# Tuning an antibody Fv against a DUF2190 family protein

The starting design was an antibody Fv that sat mainly on two loops of its target, a DUF2190 family protein, with the heavy chain reaching onto nearby strands. All structures here were computed, and every verdict on binding came from a prediction of the interface, not from a measurement.

Target: MAKGIFVQEGKALDYYNDGGAAIAYGDVVLMGALLGVAECDIPVGGLGAVSISGVYEMPADTGTAYAQGDALYWDASNKRVTKTSDSNTACGHAAAAKTSSAARALVRIG

Starting Fv: VH: QVQLLQGGAGLLKPSETLSLTCAVYGGSVRGYNWSWIRQPPGKGLEWIGEIDPVLLIDYNPSLESRISISVDTSKNQVFLRVRFVTAADTAVYFCSGLKEKPKEKKIVQIWGQGTMVTVSS VL: DIVMTQSPLSLPVTPGEPASISCRSSQSLQNDDGDNQLVWYLQKPGQAPHLLIYLASRRDSGVPGRFSGSGSGTDFTLKISRVEVEDVGVYYCMQNFSPPLTFGQGTKLEIK

Binder residues are marked HC (heavy chain) or LC (light chain), and unmarked residues belong to the target. Numbering runs sequentially along each chain and follows no antibody scheme.

LC N31, LC Q37 and the backbone of LC F97 hydrogen-bonded to the target loop spanning T62 to T64. The second loop, T99 to S101, formed hydrogen bonds with HC E50, HC E100, LC Q37 and LC N96. HC V54 and HC L56 lay against the strand residue L106.

## 1. LC D33E

LC D33, in CDR-L1, only grazed target T64. Lengthening it to glutamate increased predicted affinity, and this design became the incumbent.

LC E33 rested against T64 and formed a salt bridge with K83, while HC K103 gained contact with A67. The charge was unchanged, so the likely benefit was reach: an extra methylene let the carboxylate meet the lysine.

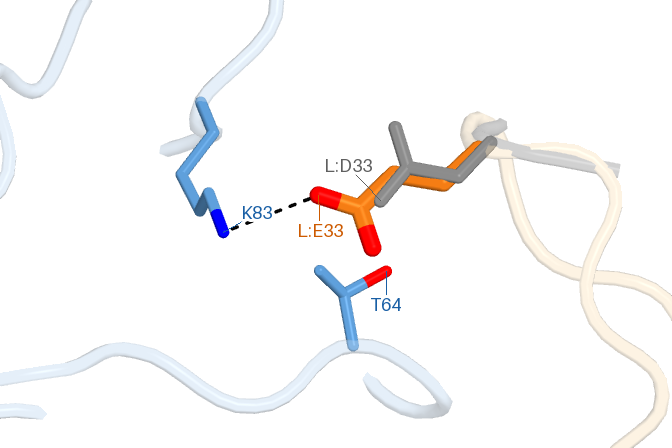
LC D33E beside target T64 and K83, with the old side chain in gray, the new one in orange and target residues in blue. Here and below, any dashes link polar atoms that lie close in one sampled model; the discussion ignores those that don't recur across predictions.

## 2. HC E100D + LC D32A + LC E33D

HC E100, in CDR-H3, lay against T99 and S100 and hydrogen-bonded to the serine's backbone and side chain. In CDR-L1, LC D32 bonded to T84 while sitting near the like-charged D61, and LC E33 paired with K83. The modelled interface deteriorated sharply, and the incumbent stayed.

HC D100 touched A65 but retained only the backbone bond to S100. LC A32 lost the T84 bond, and LC D33 lost the salt bridge. Shorter side chains probably cost more than any relief of repulsion near D61 could repay, though only the reversion at LC 33 had been compared in isolation.

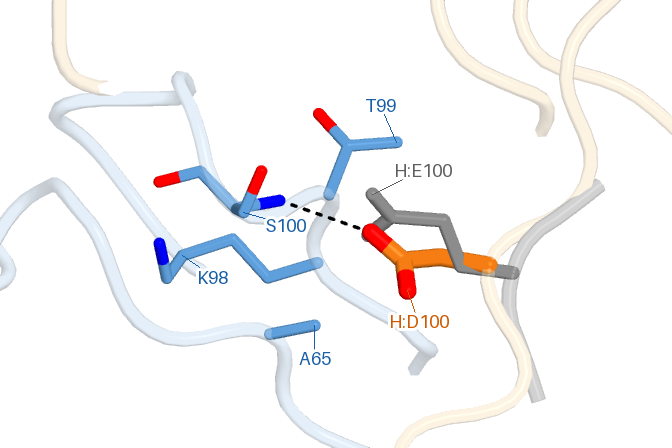
HC E100D with target A65, K98, T99 and S100.

## 3. HC N33D + LC S98R + LC L101F

HC N33 of CDR-H1 rested on T99, while in CDR-L3, LC S98 contacted T62 and LC L101 brushed target S101. This combination was a far poorer predicted binder and was dropped.

The Fv could not be placed on the target reliably, leaving no new contacts to interpret. Added charge or bulk may have disturbed the fit, but no single substitution can be blamed.

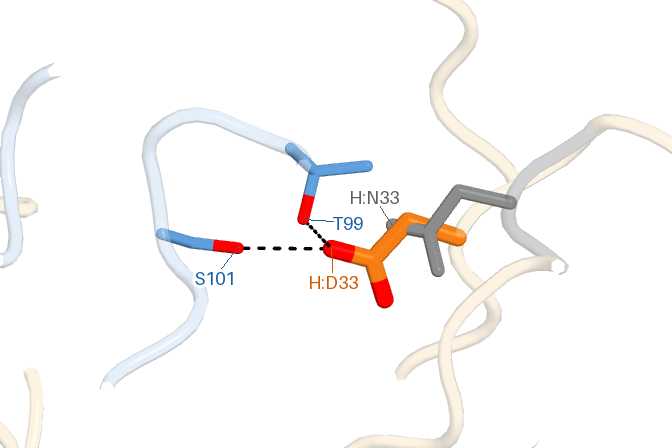
HC N33D with target T99 and S101.

## 4. LC F97M + LC S98A + LC L101H

These substitutions all fell in CDR-L3. LC F97 covered G63 and bonded through its backbone to T62 and G63, LC S98 leaned on T62, and LC L101 skimmed target S101. Predicted affinity decreased steeply, so the incumbent was retained.

LC M97 preserved the phenylalanine's contacts, LC A98 nearly lost T62, and LC H101 pressed against S101. A hydrogen bond to S100 passed from LC Q37 to LC N96. These modest shifts do not readily explain so large a loss.

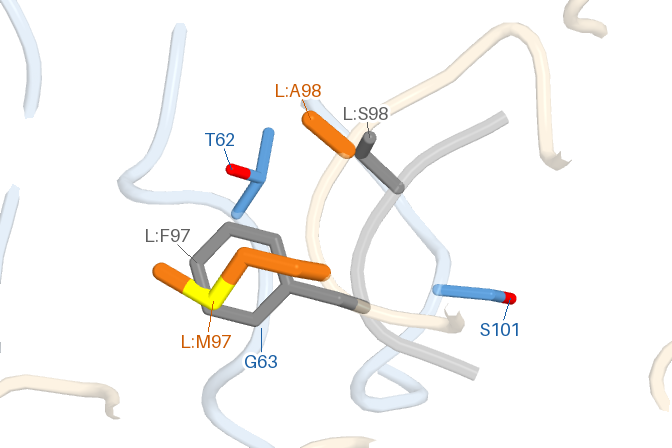
LC F97M + LC S98A with target T62, G63 and S101.

## 5. LC N96D

In the incumbent, LC N96 of CDR-L3 made only glancing contact with S100 and S101. Aspartate made a poorer predicted binder and was not kept.

LC D96 gained a backbone-to-backbone hydrogen bond with S101, and CDR-H2 gained packing on A96 and L106, although HC K103 left A67. The contacts give no clear explanation. One possibility is the cost of partly burying a charge beside neutral serines.

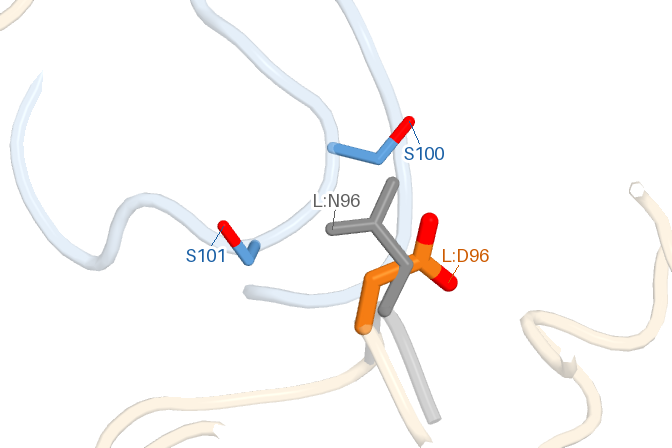
LC N96D with target S100 and S101.

## 6. HC I57V

HC I57, in CDR-H2, had no persistent contact with the target. Predicted affinity was essentially unchanged with valine, and the incumbent stood.

HC V57 found no partner either. Elsewhere, HC L56 gained L106, while HC E50 lost its bond to S101 and HC K103 lost A67. The deleted methyl group apparently contributed little.

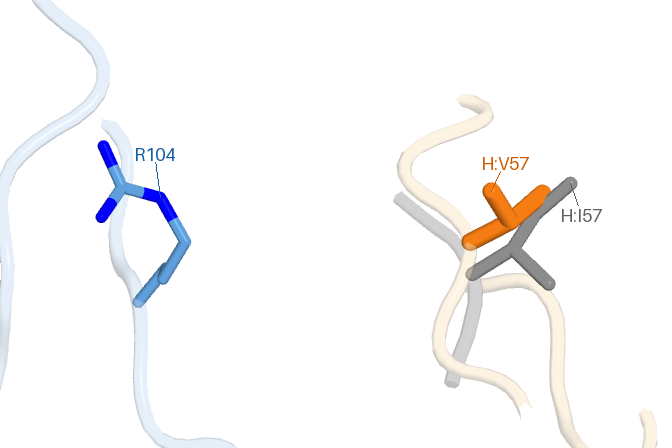
HC I57V with target R104.

## 7. HC P102S

HC P102, in CDR-H3, sat against A65 and A67. With serine, the modelled interface held about level, and proline remained in the incumbent.

HC S102 kept A65 but not A67, and LC L101 settled against target S101. A small side chain seemed sufficient here, even without proline's rigid ring.

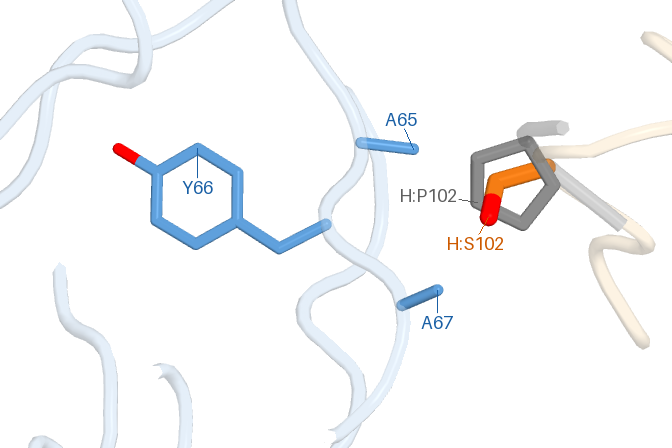
HC P102S with target A65, Y66 and A67.

## 8. LC F97A

LC F97 lay over G63, with its main chain bonded to T62 and G63. Cutting it back to alanine decreased predicted affinity, and phenylalanine stayed.

The backbone bonds survived, but the packing on G63 disappeared. LC E33 also slipped off T64 and LC S98 off T62, although LC P99 and LC L101 picked up contacts. Glycine leaves its backbone exposed, and a large side chain probably covers that surface as a methyl group cannot.

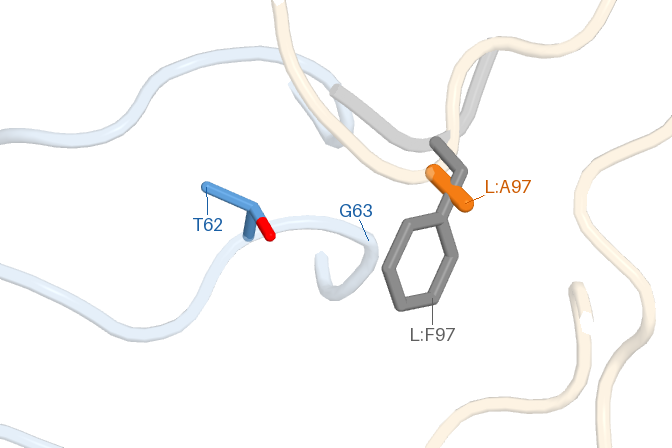
LC F97A with target T62 and G63.

## 9. LC S98Q

LC S98 rested against T62. Glutamine gave a comparable predicted binder and did not displace the incumbent.

LC Q98 maintained the T62 contact. Elsewhere, CDR-H2 gained packing and LC N96 bonded to S101, while HC K103 lost A67. The position appeared to accommodate a longer neutral, polar side chain without profiting from it.

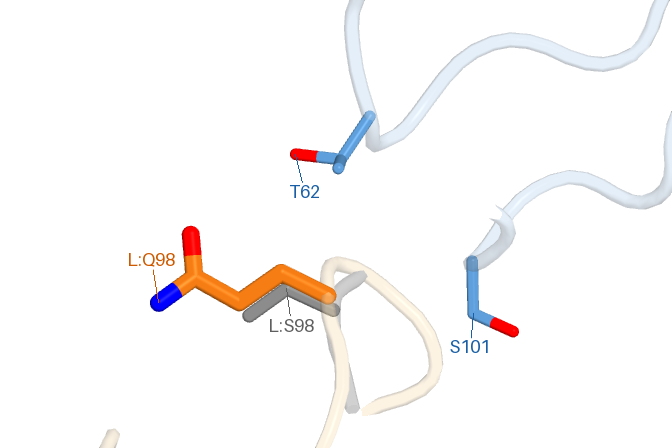
LC S98Q with target T62 and S101.

## 10. HC D58S

HC D58, in CDR-H2, just reached target A102. The substitution left predicted affinity about where it was and was not carried forward.

HC S58 made no lasting contact, and the other contacts were unchanged. In this background, the acid seemed to be peripheral.

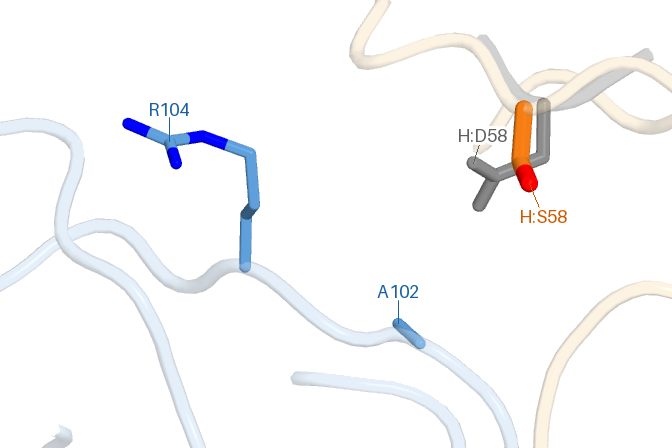
HC D58S with target A102 and R104.

## 11. HC V54R

HC V54, also in CDR-H2, made a hydrophobic contact with L106. The modelled interface neither improved nor deteriorated appreciably, so valine remained.

HC R54 lay against A96 instead and formed no salt bridge. Target S101 gained a hydrogen bond from LC N96 and lost that from HC E50. Arginine's aliphatic stem may simply have exchanged one nonpolar contact for another.

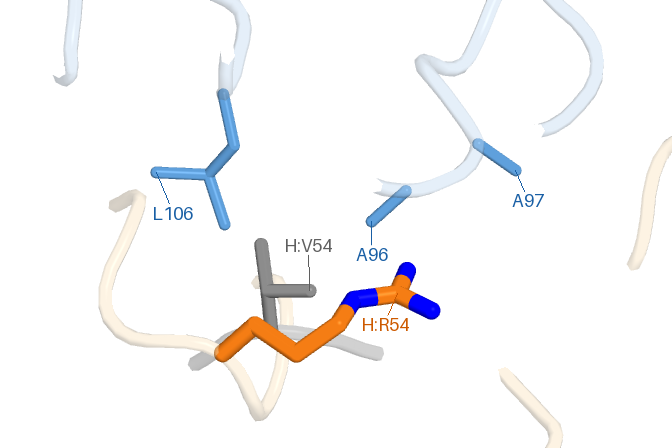
HC V54R with target A96, A97 and L106.

## 12. LC F97S

Here serine replaced LC F97, which covered G63 and made backbone bonds to that loop. The result was a poorer predicted binder, and the incumbent held.

The contacts changed just as they had with alanine: the backbone bonds persisted, while G63 packing was lost, along with that of LC E33 on T64 and LC S98 on T62. Since a polar and a nonpolar small residue behaved alike, missing bulk was the likely cause.

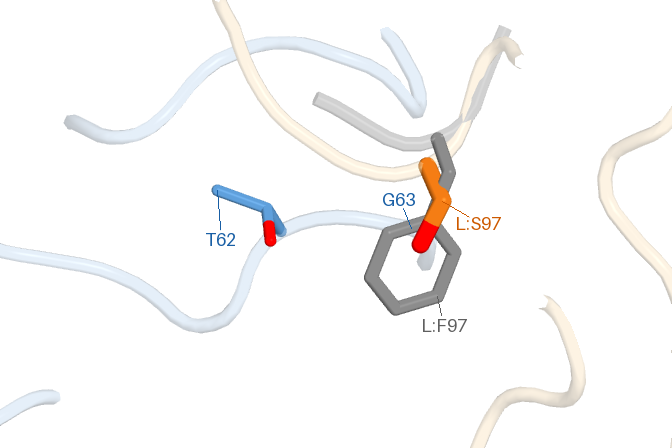
LC F97S with target T62 and G63.

## 13. HC P102G

Glycine took the place of HC P102, the CDR-H3 residue lying on A65 and A67. The modelled interface deteriorated, and the substitution was discarded.

HC G102 had no stable target contact. The salt bridge from HC K103 to D70 and the hydrogen bond from LC Q37 to S100 also disappeared. Because serine had been tolerated, the problem was probably the complete absence of a side chain, perhaps compounded by a more flexible loop.

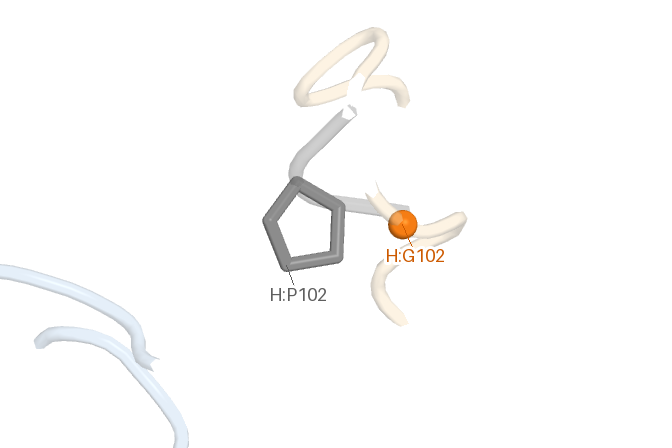
HC P102G, with the old binder laid onto the new pose and no target residue near enough to draw.

## 14. HC L56M + HC P102A + LC N96H

In the incumbent, HC L56 of CDR-H2 contacted target E57, HC P102 rested on A65 and A67, and LC N96 grazed S100 and S101. Predicted affinity increased, making this design the new incumbent.

HC M56 stretched across E57, A105 and L106, and HC A102 fitted against A65, Y66 and A67. LC H96 only brushed the T99 to S101 loop. HC E100 added contact with A65 and a hydrogen bond to T99, while HC E50 lost its bond to S101. Broader packing by the flexible methionine and compact alanine is a plausible explanation, but none of these substitutions was tested alone.

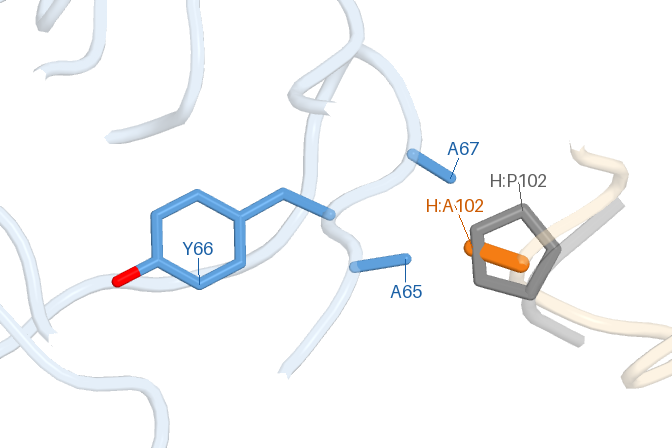
HC P102A with target A65, Y66 and A67.

## 15. LC P99L

LC P99, in CDR-L3, lay at the edge of contact with T62 and S101. Leucine improved the modelled interface and joined the incumbent.

LC L99 sat against S101, although HC E100 lost its hydrogen bond to T99. Leucine projects farther than proline and probably filled space beside the target loop. Releasing proline's backbone constraint may also have helped.

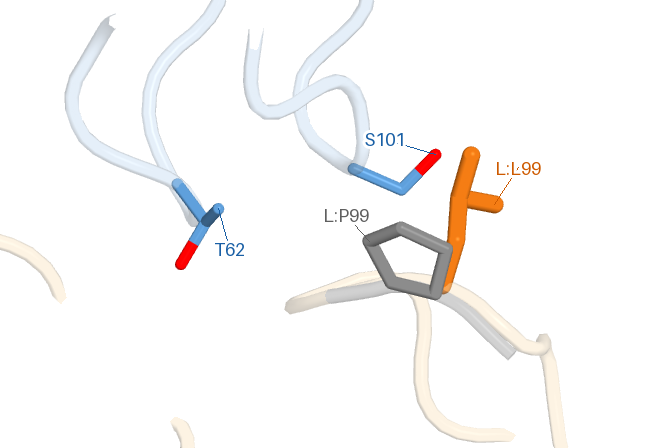
LC P99L with target T62 and S101.

## 16. HC I57V

This substitution recurred in a background where the backbone of HC I57 hydrogen-bonded to R104. Predicted affinity stayed about the same, and isoleucine was retained.

HC V57 made the same bond. A main-chain interaction would be expected to depend little on which of these similar, branched side chains was present.

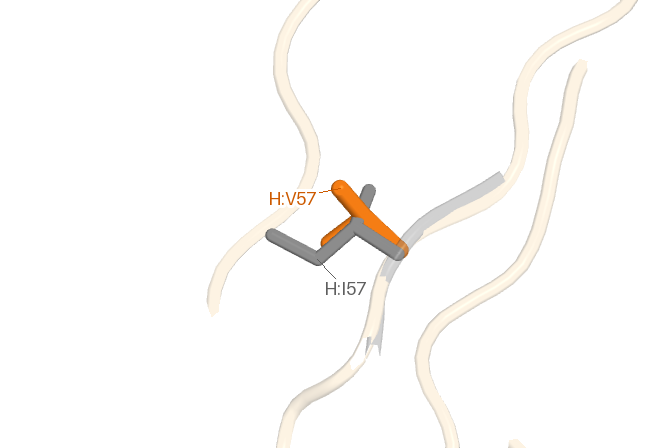
HC I57V, with no target residue near enough to draw.

## The resulting design and what the target favors

Design 15 was the best overall, carrying HC L56M + HC P102A + LC D33E + LC N96H + LC P99L. It was a far better predicted binder than the starting Fv, and its interface was modelled with confidence.

Final Fv: VH: QVQLLQGGAGLLKPSETLSLTCAVYGGSVRGYNWSWIRQPPGKGLEWIGEIDPVLMIDYNPSLESRISISVDTSKNQVFLRVRFVTAADTAVYFCSGLKEKAKEKKIVQIWGQGTMVTVSS VL: DIVMTQSPLSLPVTPGEPASISCRSSQSLQNDEGDNQLVWYLQKPGQAPHLLIYLASRRDSGVPGRFSGSGSGTDFTLKISRVEVEDVGVYYCMQHFSLPLTFGQGTKLEIK

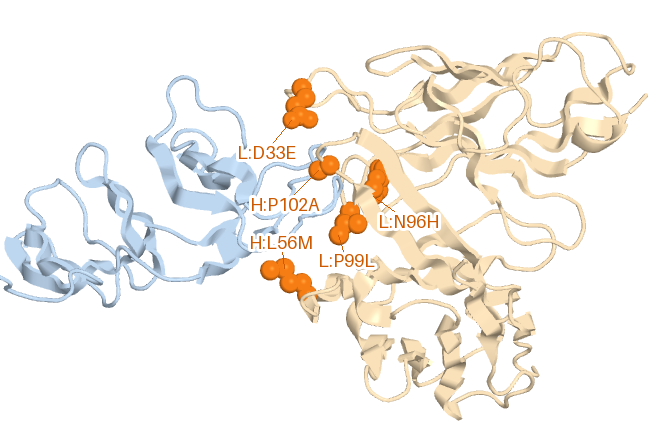
The whole final complex, with the target in pale blue, the binder in pale orange and side chains that differ from the start as orange spheres.

On the T62 to T64 loop, the predictions favored a large hydrophobic side chain at LC 97 to cover G63, surrounded by hydrogen bonds from the amides of LC N31 and LC Q37. Serine or glutamine served at LC 98. At LC 33, they favored an acid long enough to reach K83.

On the T99 to S101 loop, they preferred leucine to proline at LC 99, with HC E100 supplying hydrogen bonds to S100. A small side chain at HC 102 suited the A65 to A67 patch, next to the salt bridge from HC K103 to D70. Methionine at HC 56 spread over the strands, though it was favored only as part of a combination. HC 54, HC 57 and HC 58 tolerated the substitutions tried, but HC D58 paired with R104 in the final model and may matter more there.

The predictions argued against small residues at LC 97, glycine at HC 102 and aspartate at LC 96. They also suggested caution about shortening HC E100 or LC D32, adding charge at HC 33 or LC 98, and placing an aromatic ring at LC 101, although those changes appeared only in combinations.